# Nanobody design against a bacterial SnoaL-like domain-containing protein

Target sequence: MTPQQLTQAQLDAYNRHDINAFMDNYAEDVLVRLFPSNQVLFSNSADMATYYAKNRFNLPNLHAQLVERLVQGNIVIDKELVTGLGSEPVSVIAMYEVVGTKIKNVWFIQ

Starting nanobody, numbered sequentially: QVQLVESGGGLVQPGRSLRLSCAASGYTIIDAYVAWYRQAPGKQRELVASIFLGDNTYYADSVKGRFTISRDNGKNTVYLQMNSLKPEDTAVYYCNVDIFVYWGQGTQVTVSS

Predicted complex (target, then binder):
Amino acid sequence: MTPQQLTQAQLDAYNRHDINAFMDNYAEDVLVRLFPSNQVLFSNSADMATYYAKNRFNLPNLHAQLVERLVQGNIVIDKELVTGLGSEPVSVIAMYEVVGTKIKNVWFIQ
Amino acid sequence: QVQLVESGGGLVQPGRSLRLSCAASGYTIIDAYVAWYRQAPGKQRELVASIFLGDNTYYADSVKGRFTISRDNGKNTVYLQMNSLKPEDTAVYYCNVDIFVYWGQGTQVTVSS
Repeated sequence: MTPQQLTQAQLDAYNRHDINAFMDNYAEDVLVRLFPSNQVLFSNSADMATYYAKNRFNLPNLHAQLVERLVQGNIVIDKELVTGLGSEPVSVIAMYEVVGTKIKNVWFIQ
Repeated sequence: QVQLVESGGGLVQPGRSLRLSCAASGYTIIDAYVAWYRQAPGKQRELVASIFLGDNTYYADSVKGRFTISRDNGKNTVYLQMNSLKPEDTAVYYCNVDIFVYWGQGTQVTVSS
């Protein structure tokens, strides 16, 4: 899978609320951070899976619309509009670094 | 409906302390990302402190060692303890829950002699 195919696969799984299909795209030692603070949110896939199952995929109307995607080598940057999460749509920008066949690093832009 | 109400702001002299509160209703904050932002007149909103999953905290360099973020899950409330306040801490302070999802209306902090 190309970096953009892998990133699309996790987005499609997110929109199906399928935790197993979602997490299959991530390395076991995935590092999820905020940018520019670099605060670590998750440092492994198990903790990430627990959080998303409990706090995202429990929401029946959760949907992330891909607004724009940029690709440079093994880096994918997605701008998304997320609905069903709060009372208003939420704009999210996420940067993904693919290493081998898995997403190894994620930054959510602050 | 989720509501966040910030309180505890005011006018204080430099070197004094304030404790800000962010009380949440309609949302359980126990595992949530919660952050305090501030915005001074004519400036962009800046991250001050955040807390996520237990003791995972962040502080901006300008406040590190002076400010402490904490939460009381029984009261569904997040606090910002602000010690050794300086004039440059003057701003409206906003509570953010769930990484940009929910915002409070803000509470004014003014540090002036």

All structures and binding effects described here are computed predictions, not measurements.

## CDR3 and CDR2 around target L34 and L41

Problem 1. In the binder's CDR3 loop, I99 rests against target L34. Does predicted binding go down after I99L?

Solution. No, it stays about level, and the starting design remains the current lead. L99 also touches target L34, so this contact seems to accept either hydrophobic shape.

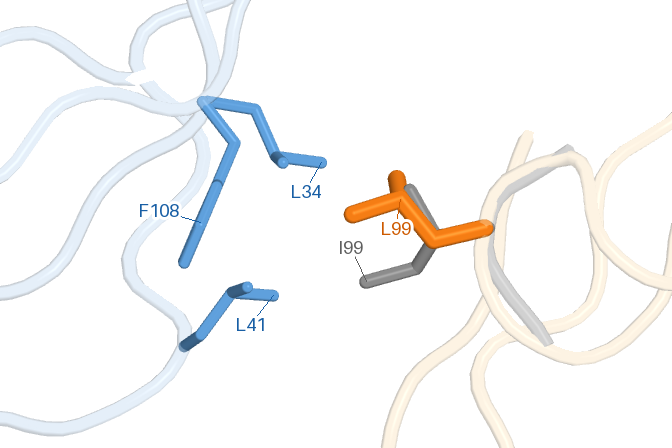
I99L near target L34, L41 and F108, with the old side chain gray, the new one orange and target residues blue. Each close-up shows one of several predicted models, with close polar atoms joined by dashes; the text goes by what most predictions agree on, which may be fewer bonds.

Problem 2. Following I99Q, which puts a polar amide at that same contact with target L34, how does the binder compare with the current lead?

Solution. It is predicted to bind better and becomes the current lead. Q99 stays against target L34. Binder Y33 gains a hydrogen bond to target Q110, and binder D31 and L53 settle against target K54 and Y51, while binder D98 and Y102 lose hydrogen bonds. The benefit may come from this wider adjustment.

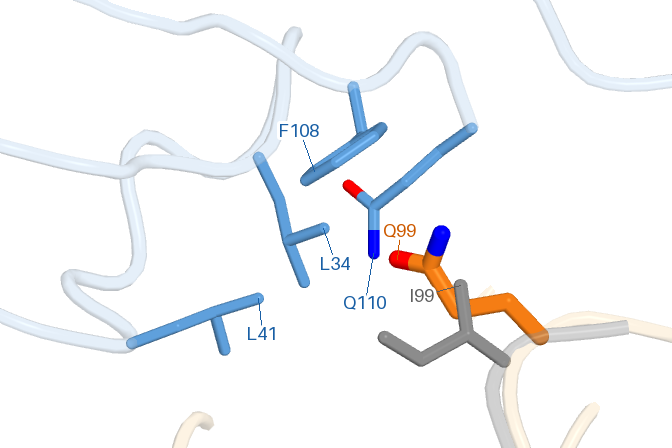
I99Q near target L34, L41, F108 and Q110.

Problem 3. Binder F52 lies against target L41, F42 and Y51, Q99 against target L34, and F100 against target Q110. Does the variant with F52K, Q99I and F100L gain or lose affinity?

Solution. It gains predicted affinity, and all three replacements carry forward. The pose shifts: K52 hydrogen-bonds to the backbone of target V40, while I99 takes over the patch F52 covered and forms a backbone hydrogen bond to target Y51. L100 touches target L34 and Q110, and framework Y37 and L47 reach target Q110 and S37. Handing the hydrophobic patch to CDR3 may seat the binder better, though no replacement is tested alone.

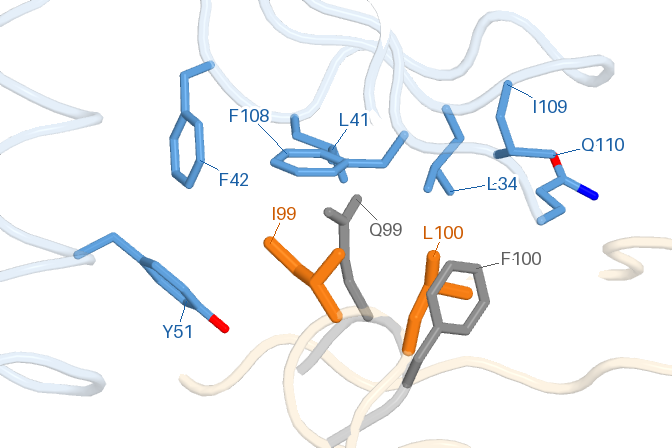
Q99I and F100L near target L34, L41, F42, Y51 and Q110, with the old binder overlaid on the new pose.

## Contacts with target Q39, N55, R56 and L85

Problem 4. Binder Y33 hydrogen-bonds to target Q39 and touches target L41. Binder V101 and Y102 lean on target L85, with Y102 also bonding to its backbone. What is the net effect of Y33F, V101T and Y102D?

Solution. A large net loss in predicted binding, so the current lead stands. No reliable pose emerges. Removing the tyrosine hydroxyls and putting polar groups beside a leucine are both plausible causes.

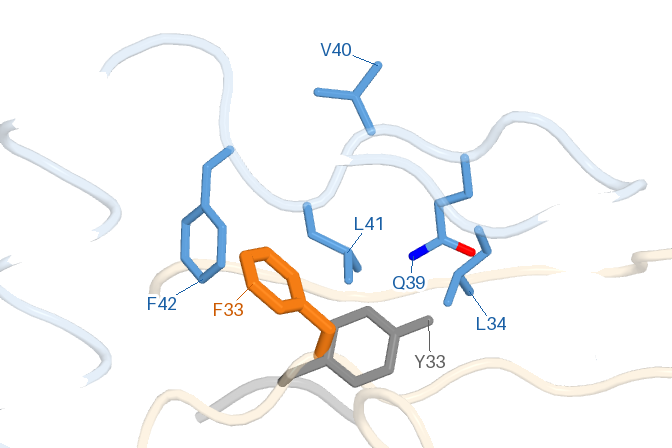
Y33F near target L34, Q39 and L41.

Problem 5. Binder Y27 hydrogen-bonds to target N55, and Y58 touches target Q39. Binder D98 forms a salt bridge with target R56 and a hydrogen bond with target Y51. Do Y27M, Y58K and D98P leave binding unchanged?

Solution. No, predicted binding falls sharply, and the variant is dropped. Its placement is uncertain. Proline removes the charge that pairs with target R56 and constrains the loop, but the other replacements may also contribute.

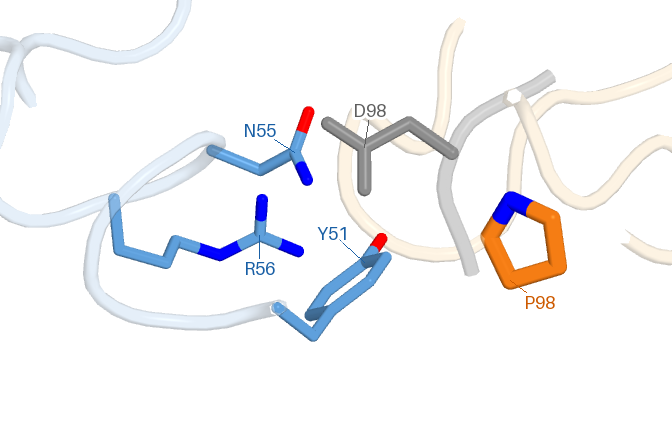
D98P near target Y51, N55 and R56, with the variant overlaid on the earlier pose.

Problem 6. Binder Y33 contacts target Q39 and L41, D98 contacts target Y51 and R56, and I99 covers target L41, F42 and Y51. Is the binder improved by Y33P, D98Y and I99W?

Solution. It appears not; modelled binding is far worse than the current lead's. The complex has no dependable geometry. Lost polar bonds and crowding by two large rings in CDR3 could each be responsible.

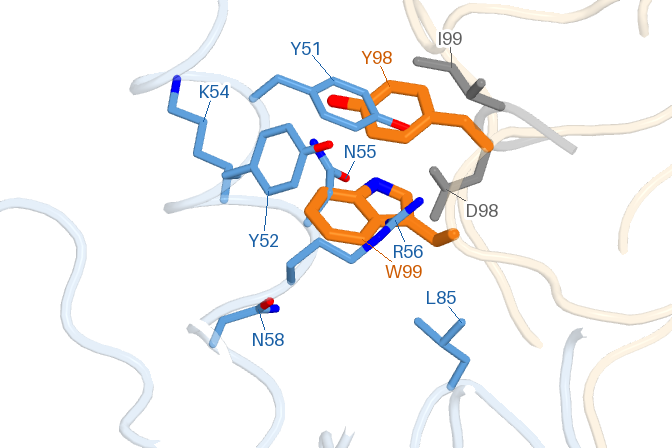
I99W and D98Y near target Y51, N55 and R56, with the variant overlaid on the earlier pose.

Problem 7. Binder K52 bonds to the backbone of target V40, I99 covers target L41, F42 and Y51, and V101 touches target L85. Does binding go down after K52E, I99V and V101A?

Solution. Yes, it is predicted to drop steeply, and the current lead stays. E52 hydrogen-bonds to target Q39 instead, V99 no longer reaches target F42, and A101 still touches target L85. Binder L47 and L100 also lose contacts. An acid cannot replace lysine as a hydrogen-bond donor, and the smaller side chains probably pack less fully.

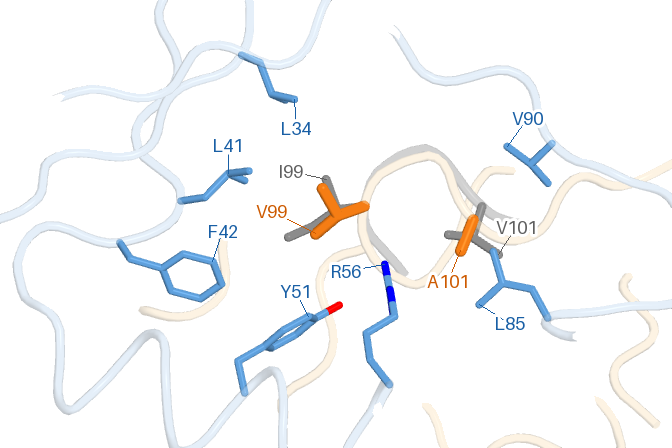
I99V and V101A near target L41, F42, Y51 and L85.

Problem 8. In CDR1, Y27 hydrogen-bonds to target N55. Following Y27N, how does the binder compare with the current lead?

Solution. It is expected to bind worse and is not kept. N27 finds no stable partner, although binder Q1 now touches target G86. Asparagine can form hydrogen bonds but is probably too short to reach target N55.

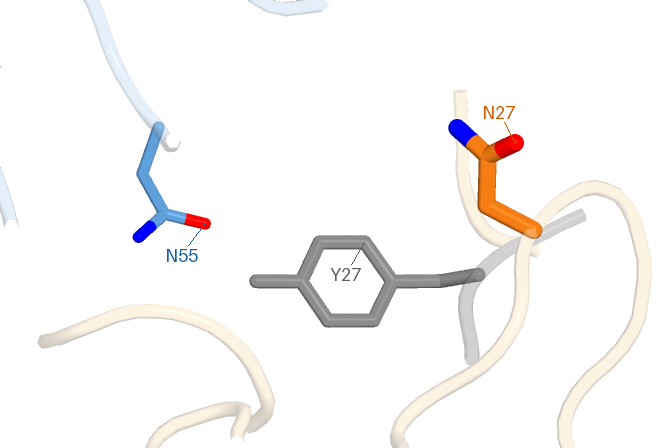
Y27N shown with target N55.

Problem 9. Binder Y33 contacts target Q39 and L41, D98 contacts target Y51 and R56, and L100 touches target L34 and Q110. Does the variant with Y33R, D98G and L100R gain or lose affinity?

Solution. It loses a great deal of predicted affinity and is set aside. There is no trustworthy pose to inspect. Removing an acid beside target R56 and adding arginines beside target leucines both look chemically unfavorable.

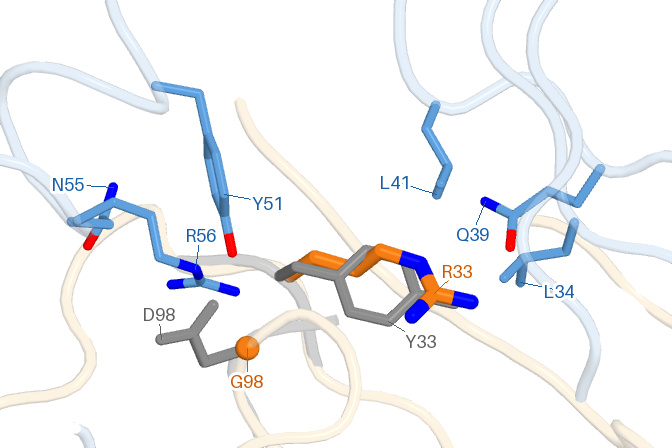
Y33R and D98G near target Q39, L41, Y51 and R56, with the variant overlaid on the earlier pose.

Problem 10. Binder Y102 rests on target L85 and hydrogen-bonds to its backbone. What is the net effect of Y102L?

Solution. A large net loss in computed binding, leaving the current lead in place. This replacement alone makes the pose uncertain. Hydrophobicity seems insufficient here, since leucine supplies neither the broad ring nor the hydroxyl of tyrosine.

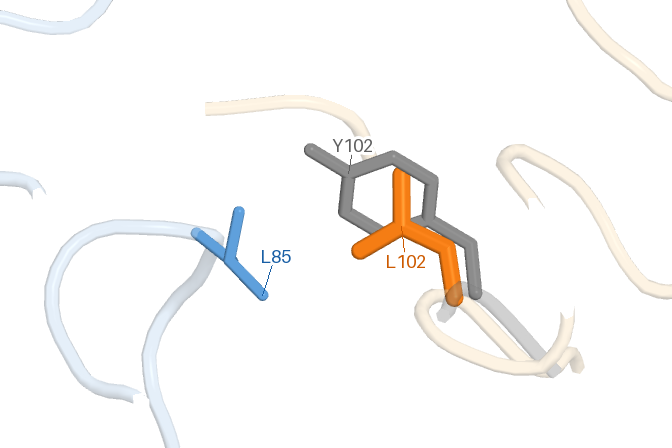
Y102L shown with target L85.

Problem 11. Binder Y58 touches target Q39, while V101 and Y102 meet target L85. Do Y58H, V101K and Y102V leave binding unchanged?

Solution. No, predicted binding falls far below the current lead's. The binder cannot be placed with confidence. Given the Y102L result, losing that tyrosine may be enough, and a lysine beside target L85 could add to the cost.

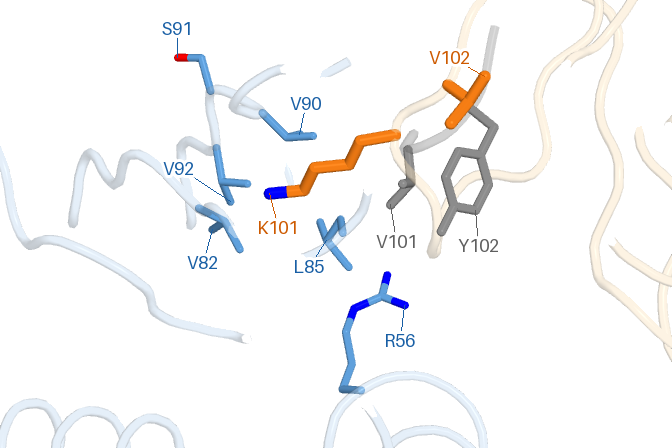
V101K and Y102V near target R56, L85 and V90, with the variant overlaid on the earlier pose.

## CDR2 and the patch at target L41, F42 and Y51

Problem 12. Binder K52 bonds to the backbone of target V40, G54 has no lasting contact, and I99 covers target L41, F42 and Y51. Is the binder improved by K52F, G54Y and I99L?

Solution. It appears not; predicted binding worsens greatly, and the current lead holds. F52 returns to the hydrophobic patch, L99 touches target L41 and Y51 but not F42, and binder L47 leaves target S37 and Q39. Y54 does gain a hydrogen bond to target D47. Binder F52 and L99 may be competing for the same surface.

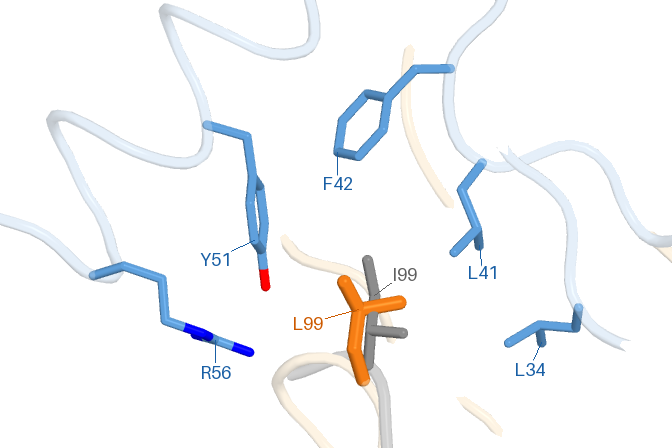
I99L near target L34, L41, F42 and Y51.

Problem 13. Binder I29 has no regular partner, K52 bonds to the backbone of target V40, and L100 touches target L34 and Q110. Does binding go down after I29F, K52F and L100M?

Solution. Yes, the predicted drop is large, and nothing carries forward. The pose shifts, with F52 on target L41, F42 and Y51, M100 touching only target Q110, and F29 still unengaged. Binder Y33 trades target Q39 and L41 for L34 and Q110. The phenylalanine at 52 may draw the binder back toward its earlier arrangement.

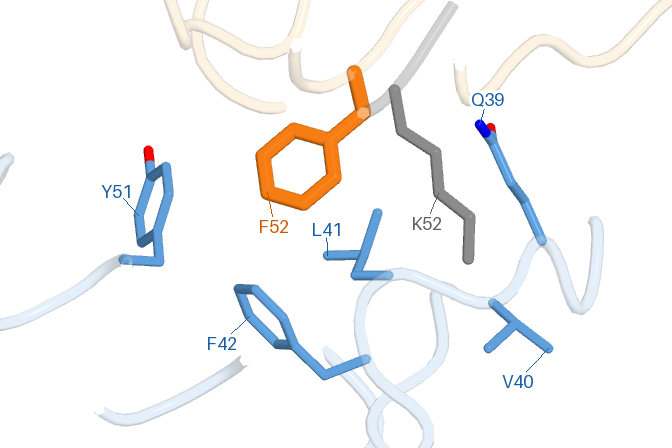
K52F near target V40, L41, F42 and Y51.

Problem 14. Binder I30 makes no consistent contact, while K52 meets target V40 and L100 meets target L34 and Q110. Following I30S, K52F and L100E, how does the binder compare with the current lead?

Solution. It is predicted to bind far worse and is discarded. The pose shifts again: F52 occupies the hydrophobic patch, E100 keeps only target Q110, Y33 loses target Q39, and S30 stays unengaged. The resemblance to the previous variant points to the loss of K52, L100 or both.

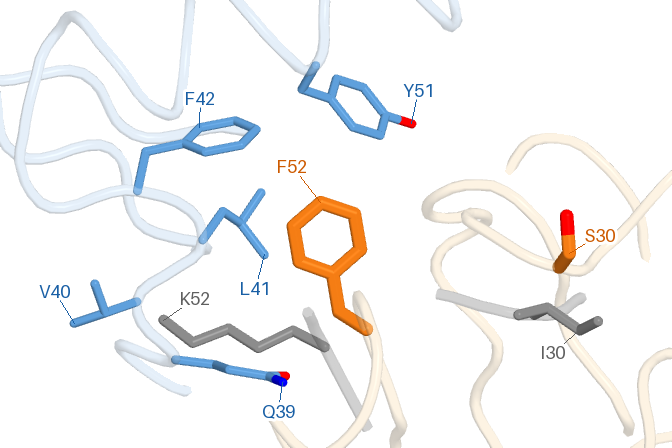
K52F and I30S shown with target V40, L41, F42 and Y51.

## The binder loops around target Y51 and Q39

Problem 15. Binder I30 and A32 have no stable contacts, and Y58 lies against target Q39. Does the variant with I30S, A32I and Y58W gain or lose affinity?

Solution. It gains predicted affinity and becomes the current lead. I32 reaches target Y51 and N55, W58 spans target S37 and Q39, and binder Y33 adds packing against target Q39. S30 remains without a partner. The larger side chains plausibly fill spare room, though their separate effects are unknown.

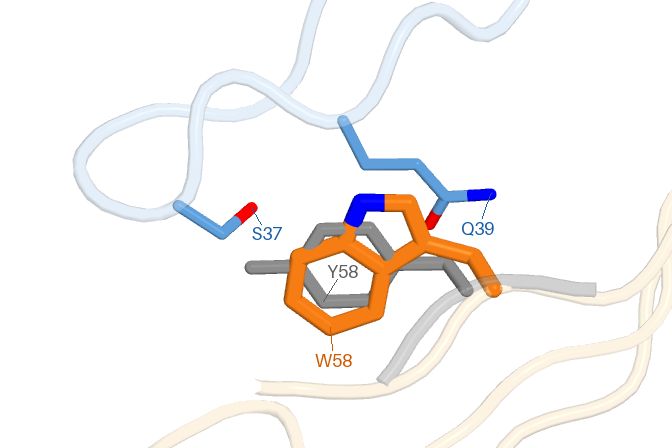
Y58W near target S37 and Q39.

Problem 16. Binder I32 touches target Y51 and N55, Y33 contacts target Q39, L41 and Y51, and I99 covers target L41, F42 and Y51. What is the net effect of I32V, Y33M and I99L?

Solution. A large net loss in modelled binding, so the current lead is retained. V32 keeps only target Y51, and M33 only target L41. L99 preserves the isoleucine's partners, but binder L100 and Y102 lose some packing. Thinner coverage and the missing hydrogen bond to target Q39 are likely contributors.

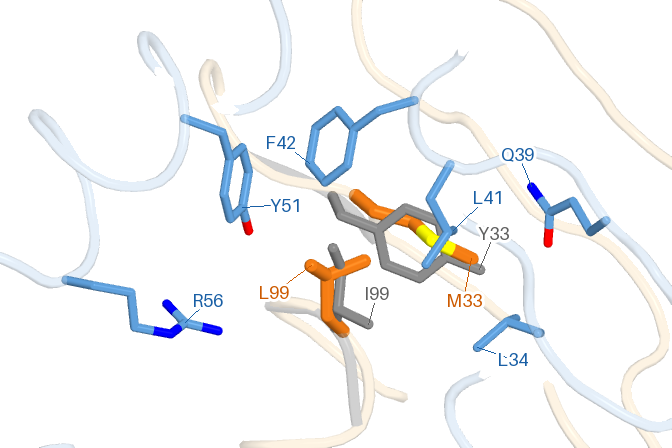
I99L and Y33M near target Q39, L41, F42 and Y51.

Problem 17. Binder L53 touches target Y51, D98 bonds to target Y51 and R56, and Y102 holds target L85. Do L53F, D98E and Y102Q leave binding unchanged?

Solution. No, predicted binding declines heavily, and the variant is not adopted. Its pose is unresolved. Glutamate keeps the charge but may reach too far, and the loss of Y102 could explain the result by itself.

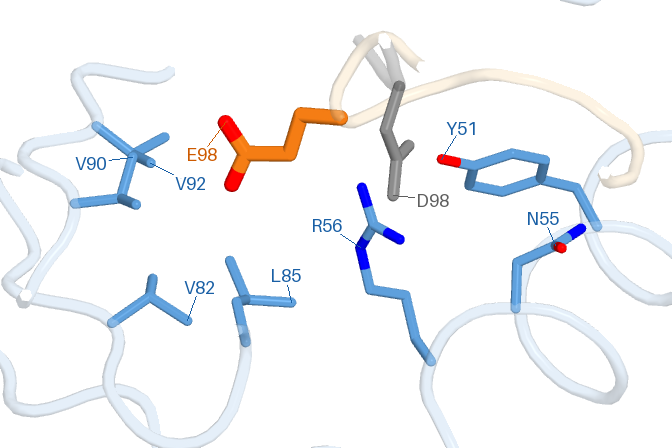
D98E near target Y51, N55, R56 and L85.

Problem 18. Binder D31 forms a salt bridge with target K54, W58 covers target S37 and Q39, and D98 bonds to target Y51 and R56. Is the binder improved by D31E, W58Y and D98G?

Solution. It appears not; computed binding is much weaker than the current lead's. The binder takes a different pose, in which E31 and Y58 have no persistent contacts and G98 only grazes target L34. Tyrosine at 58 serves in earlier leads, so the lost salt bridges are the likelier cause.

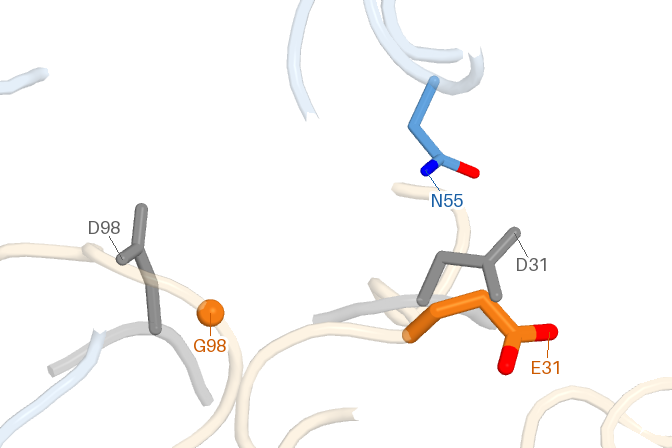
D98G and D31E shown with target N55, with the old binder overlaid on the new pose.

Problem 19. Binder L53 rests on target Y51, D98 bonds to target Y51 and R56, and V101 touches target L85. Does binding go down after L53W, D98N and V101P?

Solution. Yes, it is predicted to fall a long way, and the current lead stands. No convincing pose is found. Asparagine lacks the charge for a salt bridge, though a bulky tryptophan or a proline in CDR3 could also disturb the fit.

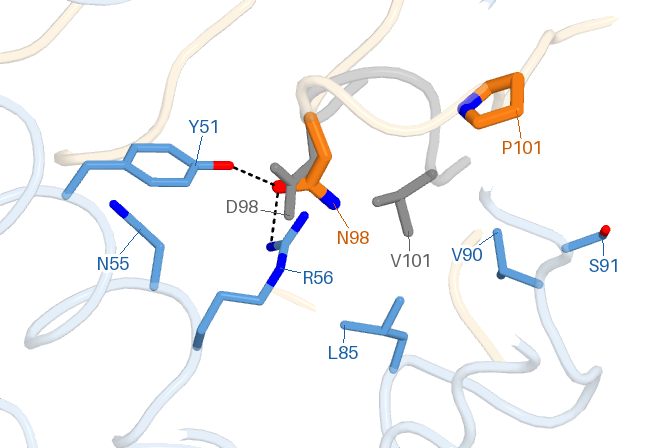
D98N and V101P near target Y51, R56, L85 and V90.

## What this target wants from a binder

The best design is the variant from Problem 15, which is predicted to bind far better than the start and has a confidently modelled interface. It carries I30S, A32I, F52K, Y58W and F100L, with position 99 back at isoleucine.

Final sequence: QVQLVESGGGLVQPGRSLRLSCAASGYTISDIYVAWYRQAPGKQRELVASIKLGDNTWYADSVKGRFTISRDNGKNTVYLQMNSLKPEDTAVYYCNVDILVYWGQGTQVTVSS

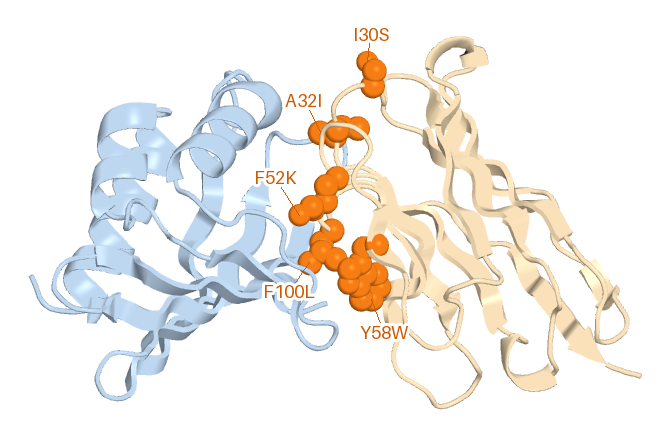
The final complex, with the target pale blue, the binder pale orange and side chains that differ from the start as orange spheres.

In CDR3, the predictions favor an aspartate at 98 facing target R56 and Y51, followed by aliphatic side chains: I99 on target L41, F42 and Y51, L100 on target L34 and Q110, and V101 on target L85. They also favor tyrosine at 102, which both packs against target L85 and bonds to its backbone.

In the other loops, they favor lysine at 52 for the backbone of target V40, tyrosine at 33 for target Q39, and aspartate at 31 for target K54. Larger side chains at 32 and 58, isoleucine and tryptophan, extend the packing. Tyrosine at 27 is preferred to asparagine, although its bond to target N55 is not among the final contacts.

The predictions disfavor variants that replace Y33, D98 or Y102, restore phenylalanine at 52, or put charges at 100 or 101. Of these warnings, only the one about Y102 rests on a single replacement; the others are inferred from combinations.